Editing a minibinder against human phosphatidylinositol 3-kinase regulatory subunit beta

Target, phosphatidylinositol 3-kinase regulatory subunit beta: GPLGSMAGPEGFQYRALYPFRRERPEDLELLPGDVLVVSRAALQALGVAEGGERCPQSVGWMPGLNERTRQRGDFPGTYVEFLGPVALAR

Starting binder: MSEELEEVKERIEERIERIEEYKKKIEEDLEPLVKEVLEKAKNGELTEETIAELREKQHEINQKIALMIKEFDEIGQDIEEFIELLEEQ

Predicted starting complex, target first:
């Protein structure tokens, strides 16, 4: 019904706007158009309050998964735009 | 002073050094880029190709800025660790 579970999303998707070359092994490479997935847990560990995920430039560096490459690493939030929530079923 | 404290101190110093290196490279690249943009605009030389080249140079500067900011963020965490270690002494 309309009062069903209101559990929050498990993660969030972002689209890369600019290329970012990996310079340290822990960093992600980005190509424009890449989709990055960041978990709710990762944002919580960074101290991001609910809703703050919508402003990646304010969050700064985030850990995530690049869906094209399947690689995990850190990327600058100033290089992406928020797309929306996503389920982390995999 | 413990070995752990020395390790954190050295890590902070290394980050500061990398920050200075990024800052220097940004300064070296920025002034010529601004001059090139203004000169090409003045001379009517802003084609699709030259604009793409200018955007690549801008991207390289922005990449160094992003890396410098990361170093600052990590120094903040290192300072927290250093203070915690001092409290254990």
């Amino acid at each position: 019904g309309p009062l069903g579970s209101m559990a929050g999303p498990e993660g969030f998707q972002y689209r890369a706007l600019y290329p970012f070359r990996r310079e340290r092994p822990e960093d992600l490479e980005l190509l424009p158009g890449d989709v990055l997935v960041v978990s709710r847990a990762a944002l919580q560990a960074l101290g991001v309050a609910e809703g703050g995920e919508r402003c990646p430039q304010s969050v700064g560096w985030m850990p995530g998964l690049n869906e094209r490459t399947r690689q995990r690493g850190d990327f600058p939030g100033t290089y992406v735009e928020f797309l929306g929530p996503v389920a982390l079923a995999r | 002073m413990s070995e752990e404290l020395e390790e954190v101190k050295e890590r902070i110093e290394e980050r500061i050094e990398r920050i200075e290196e990024y800052k220097k490279k940004i300064e070296e690249d920025l002034e010529p880029l601004v001059k090139e943009v203004l000169e090409k605009a003045k001379n009517g030389e802003l084609t699709e190709e030259t604009i793409a080249e200018l955007r690549e140079k801008q991207h390289e500067i922005n990449q160094k800025i992003a890396l410098m900011i990361k170093e600052f963020d990590e120094i903040g965490q290192d300072i927290e660790e250093f203070i915690e270690l001092l409290e254990e002494q």

All structures and binding changes here came from computational prediction, not from measurement.

The first candidate changed Q to A at position 63 and L to P at position 67, and was predicted to engage the target worse than the starting design. Both positions lay in the binder's second helix, which proline would tend to disrupt. Neither design settled into a reliable pose, so contacts could not explain the result, and both edits were dropped.

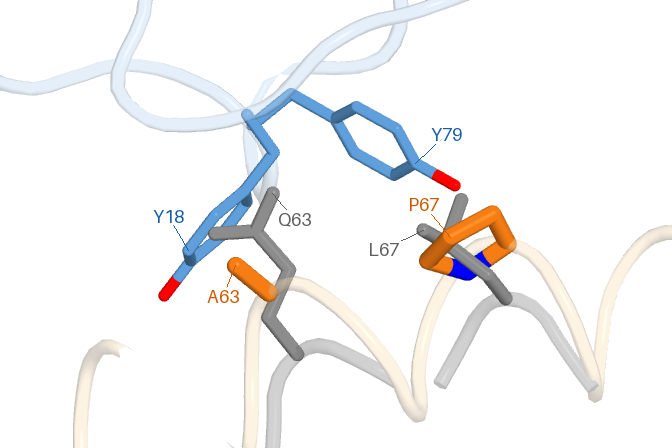
Q63A and L67P near target Y18 and Y79, with the old binder laid onto the new pose; in close-ups, old side chains are gray, new ones orange and target residues blue. Each close-up shows one of several predicted models, with close polar atoms joined by dashes; a bond that most other predictions lack is treated as absent in the text.

For the candidate carrying A to N at position 66, in the same helix, predicted association was disfavored relative to the starting design. Asparagine is larger and less suited to helices than alanine, but with the pose still uncertain, the cause was unclear. Alanine stayed.

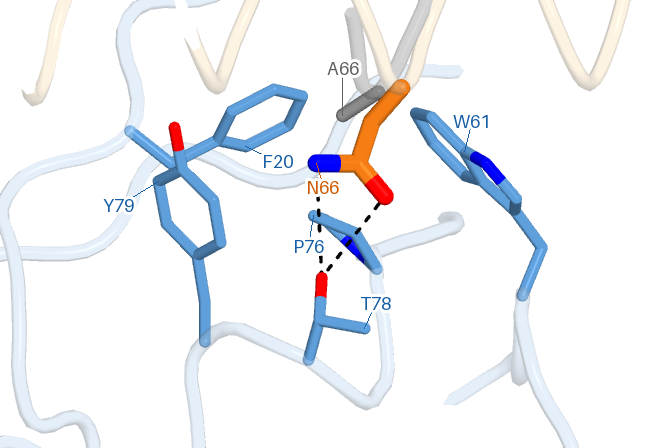
A66N with target F20, W61, P76, T78 and Y79.

Changing D to Q at position 73 helped predicted binding. The binder now adopted a well-defined pose, in which Q73, on the second helix, lay against target W61 and hydrogen-bonded to its backbone. The longer, neutral side chain probably offered both reach and a hydrogen bond donor that aspartate lacked. This became the best design so far.

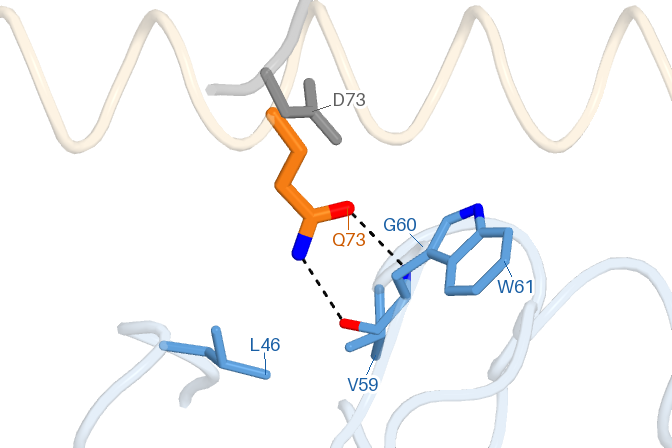
D73Q with target L46, V59, G60 and W61.

Next came E to R at position 60, A to P at 66, E to K at 74 and Q to Y at 77, which together seemed very unfavorable to predicted binding. Binder E60 and E74 had formed salt bridges with target R21 and R24, respectively. Binder A66 had made a backbone hydrogen bond with target W61 and nestled against P76 and Y79, while binder Q77 only grazed target L46. The candidate had no dependable pose and was discarded. Charge reversals facing arginines and a proline within the helix were all plausible causes.

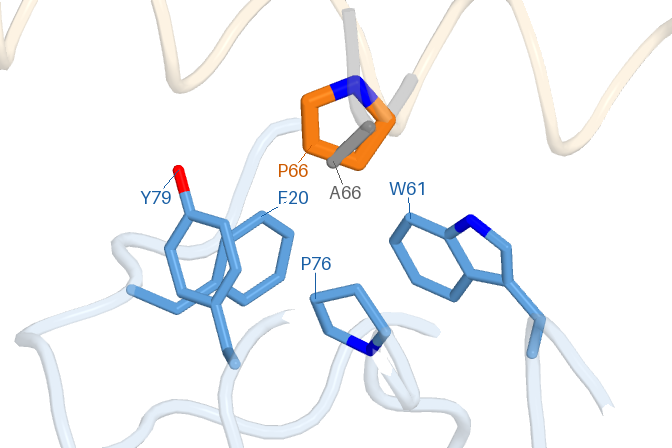
A66P with target F20, W61, P76 and Y79.

With E to D at position 71, predicted binding improved on the best design so far. Either acid formed a salt bridge with target R24, but binder L67 now leaned on that arginine too. The shorter side chain may have held R24 closer to the second helix. The edit was carried forward.

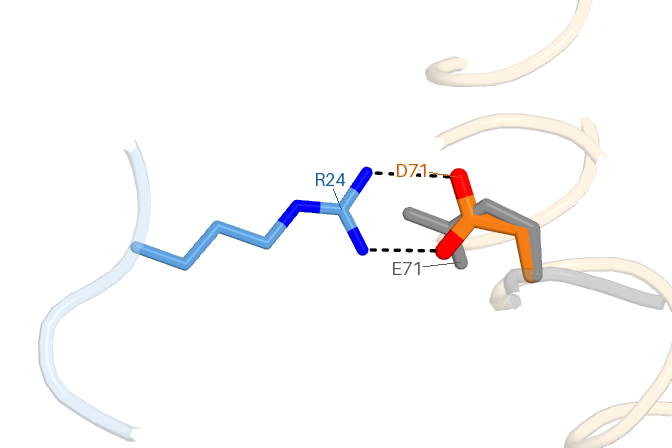
E71D with target R24.

On the prediction for L to G at position 67, binding would be much weaker. Leucine had rested against target F20, E23, R24 and W61, and with glycine no convincing pose remained. Removing the side chain presumably emptied the space between those aromatic rings and made the helix floppier. Leucine was kept.

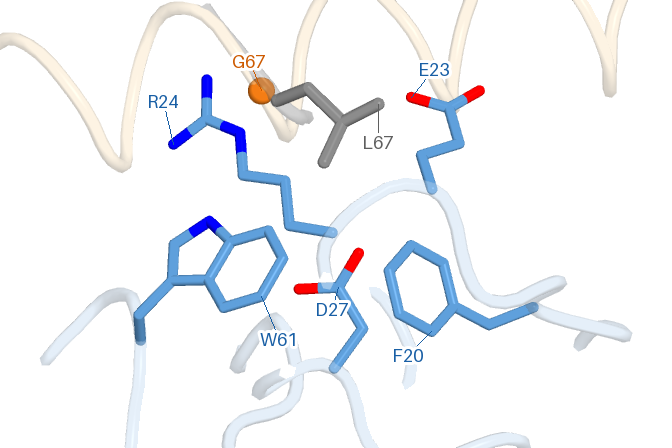
L67G with target F20, E23, R24, D27 and W61.

With L to H at position 67, the target was engaged worse in the model than by the best design so far. Histidine touched the same residues as leucine and added hydrogen bonds to target E23 and D27, while binder H59 and A66 gained contact with target P19 and P76, respectively. However, binder K70 lost its salt bridge to target D27 and its packing on target D74, and binder Q73 lost its hydrogen bond to the target W61 backbone. The polar ring apparently gained its bonds at the expense of its neighbors, and it was not kept.

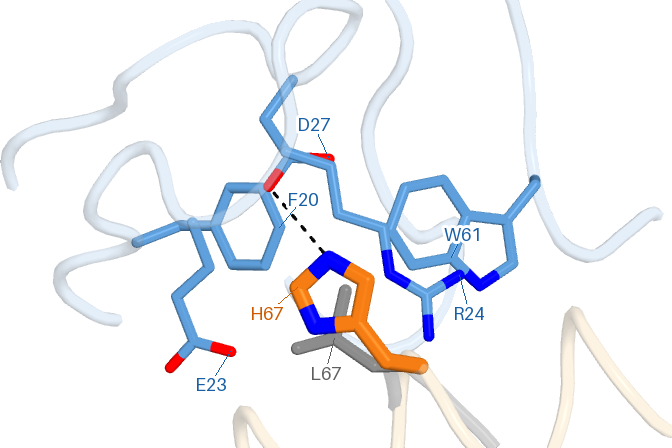
L67H with target F20, E23, R24, D27 and W61.

For the candidate carrying H to M at position 59 and I to Q at 69, predicted association was favored over the best design so far. Both sat in the second helix. Histidine had made no lasting contact, whereas methionine settled against target P19, a suitable partner for a flexible nonpolar chain. Isoleucine had only brushed target W61, and glutamine brushed W61 and T78. The proline contact seemed the likelier contributor, but the edits were not separated, and both were retained.

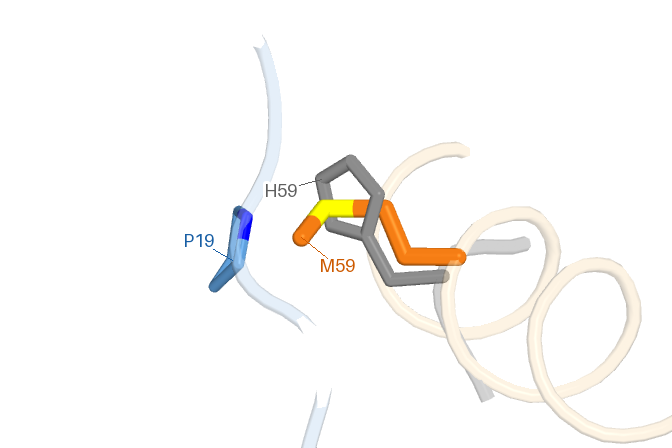
H59M with target P19.

The combination of L to Q at position 5, Q to L at 58, L to M at 67 and F to Q at 72 helped predicted binding. Position 5, in the first helix, and positions 58 and 72, in the second, made no consistent target contact before or after. Methionine at 67 took over leucine's contacts with target F20, E23, R24 and W61. The only new feature was binder R15 approaching the similarly charged target R24, so the contacts did not explain the gain. The whole set passed into the best design so far.

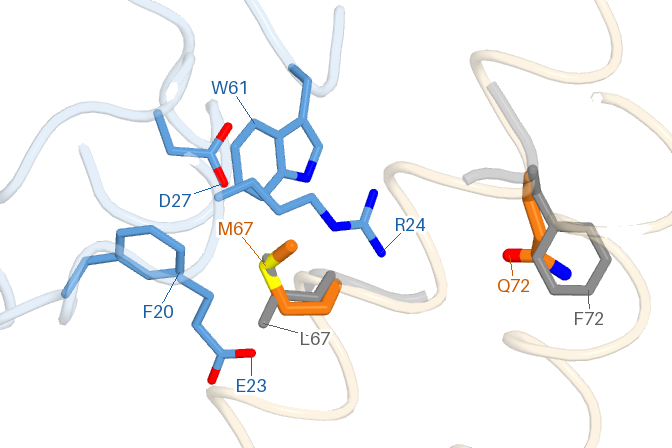
L67M and F72Q, with target F20, E23, R24, D27 and W61.

Placed in that design, Q to I at position 73 appeared unfavorable to predicted binding. Isoleucine could not supply glutamine's hydrogen bond to the target W61 backbone and only skimmed that residue. Binder K70 also stopped packing against target D74. Together with the earlier result for aspartate, this suggested that the position needed a donor with enough reach, so glutamine stayed.

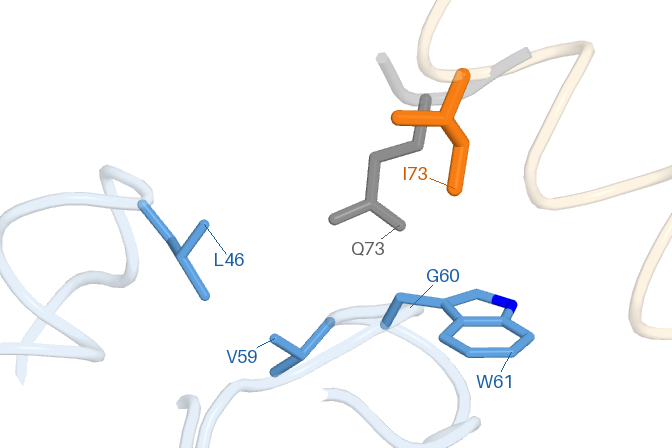
Q73I with target L46, V59, G60 and W61.

With E to A at both positions 27 and 80, predicted binding remained about the same. These binder residues, in the first and second helices respectively, had no sustained contact with the target as either glutamate or alanine, which probably explained the indifference. The edits were not adopted.

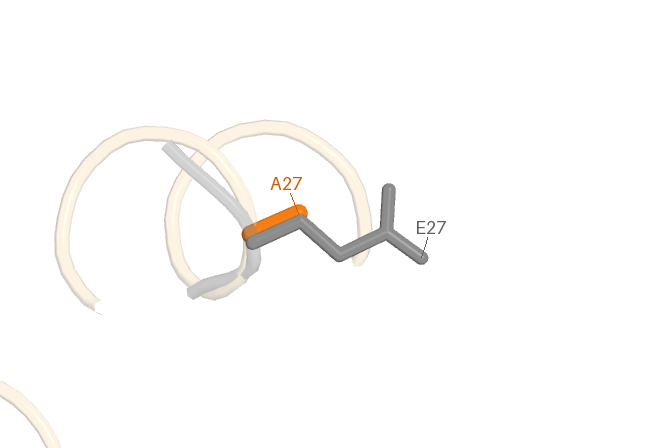
E27A, with no target residue close enough to be drawn.

According to the prediction, P to A at position 32 would make binding essentially no different. Alanine usually suits a helix better than proline, but neither residue engaged the target from this spot in the first helix. The best design so far kept its proline.

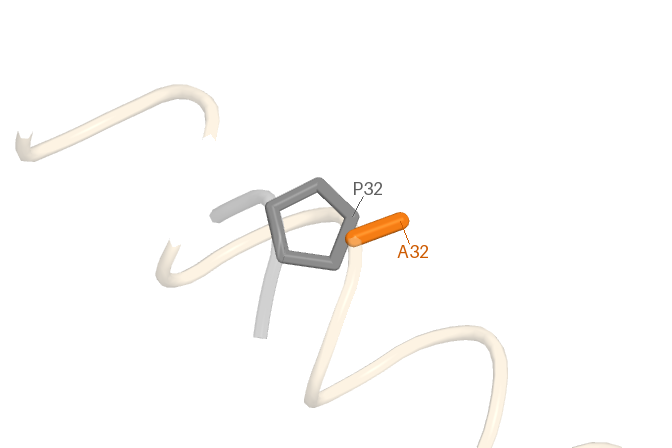
P32A, with no target residue near enough to be drawn.

With Q to F at position 63, K to Y at 70, Q to R at 73 and E to K at 74, the target was predicted to be engaged far worse. Binder Q63 had lain against target F20, R21 and E23, hydrogen-bonding to E23 and the R21 backbone. Binder K70 had formed salt bridges with target E26, D27 and D74, and binder Q73 had held the target W61 backbone. The candidate lost any reliable pose and was rejected, even though replacing binder E74 removed an acid close to target D74. Phenylalanine could not make glutamine's hydrogen bonds, nor tyrosine lysine's salt bridges, but no single edit could be blamed.

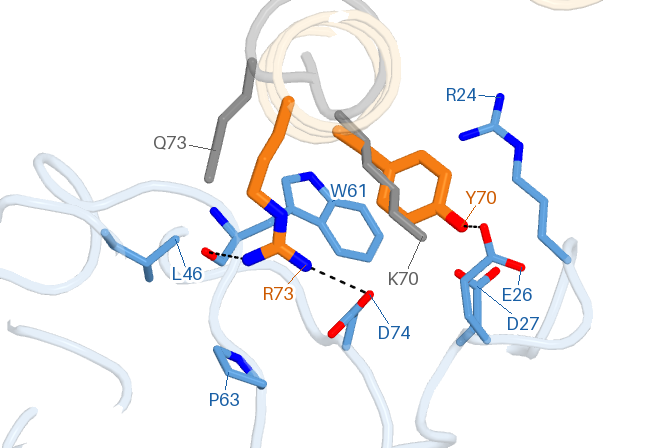
K70Y and Q73R, with target R24, E26, D27, L46, W61, P63 and D74.

For the candidate carrying E to M at position 60, A to E at 66, Q to D at 69 and K to N at 70, predicted association was strongly disfavored. The edits removed the charges that had paired binder E60 with target R21 and binder K70 with the target's acidic cluster. They also put acids where alanine had sat against target Y79 and where glutamine had lightly touched target W61 and T78. No trustworthy pose emerged, perhaps for several of these reasons at once, and none of the edits was kept.

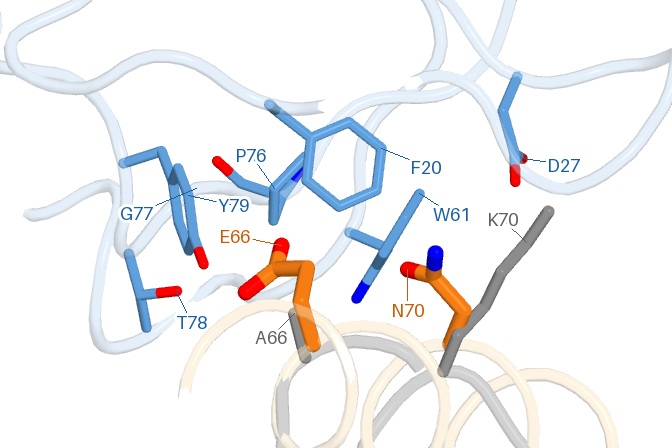
K70N and A66E, with the variant laid onto the earlier design's pose, showing target F20, D27, W61, P76, G77, T78 and Y79.

Changing A to H at position 66 hurt predicted binding badly. Histidine kept the backbone hydrogen bond with target W61 and the contact with Y79, and added packing on P76 and a hydrogen bond to T78. Elsewhere, binder Y22 gained a hydrogen bond to target E23, and binder R15 moved away from target R24. But binder M59 came off target P19, and binder N62 lost its backbone hydrogen bond with target Y79. The bulkier ring probably shifted the helix out of its seat, an inference consistent with every larger residue tried here having fared worse, alone or in combination. Alanine remained.

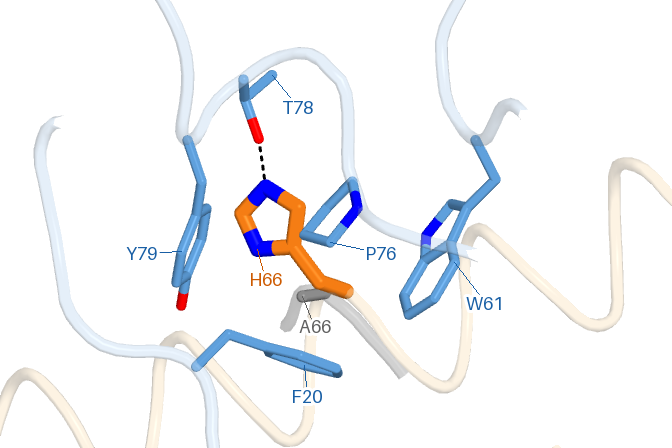
A66H with target F20, W61, P76, T78 and Y79.

Together, M to E at position 59 and K to R at 70 seemed unfavorable to predicted binding. Glutamate still touched target P19. Arginine kept lysine's salt bridges and its packing on target W61 and D74, added contact with E26, and likewise sat near the positive R24. Binder E74 even moved away from target D74. The contacts therefore did not explain the decline, although a charge beside the nonpolar proline may have been costly. Both edits were dropped.

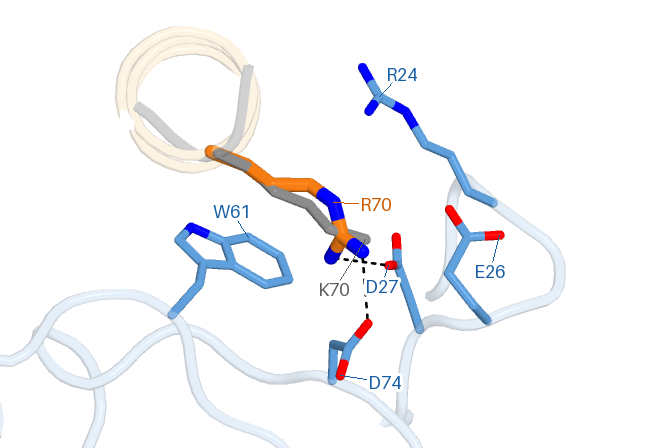
K70R with target R24, E26, D27, W61 and D74.

The best design overall carried L5Q, Q58L, H59M, L67M, I69Q, E71D, F72Q and D73Q. It had a confidently modelled interface and was predicted to bind far better than the starting design.

Final binder: MSEEQEEVKERIEERIERIEEYKKKIEEDLEPLVKEVLEKAKNGELTEETIAELREKLMEINQKIAMMQKDQQEIGQDIEEFIELLEEQ

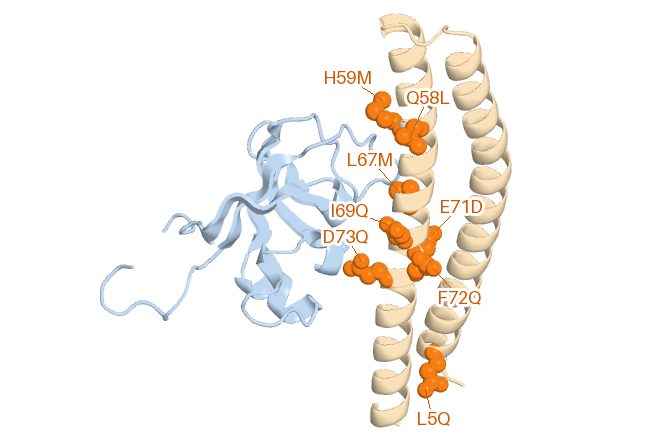
The whole final complex, with the target pale blue, the binder pale orange and the side chains that differ from the start as orange spheres.

For this target, the predictions favored one face of the binder's second helix laid across target F20, W61 and the neighboring charged loop. Single edits gave the clearest preferences: a small alanine at binder position 66 beside target Y79, a sizeable nonpolar side chain at 67 between target F20 and W61, aspartate at 71 for target R24, and glutamine at 73 for the target W61 backbone.

With less direct support, the predictions also favored methionine at 59 on target P19, an acid at 60 for target R21, asparagine at 62 beside target Y79, glutamine at 63 for target R21 and E23, and lysine at 70 among target E26, D27 and D74. They argued against bulk at 66, glycine or histidine at 67, aspartate or isoleucine at 73, and combinations that put proline in this helix or stripped its paired charges. Extra hydrogen bonds were no bargain when neighboring residues lost theirs.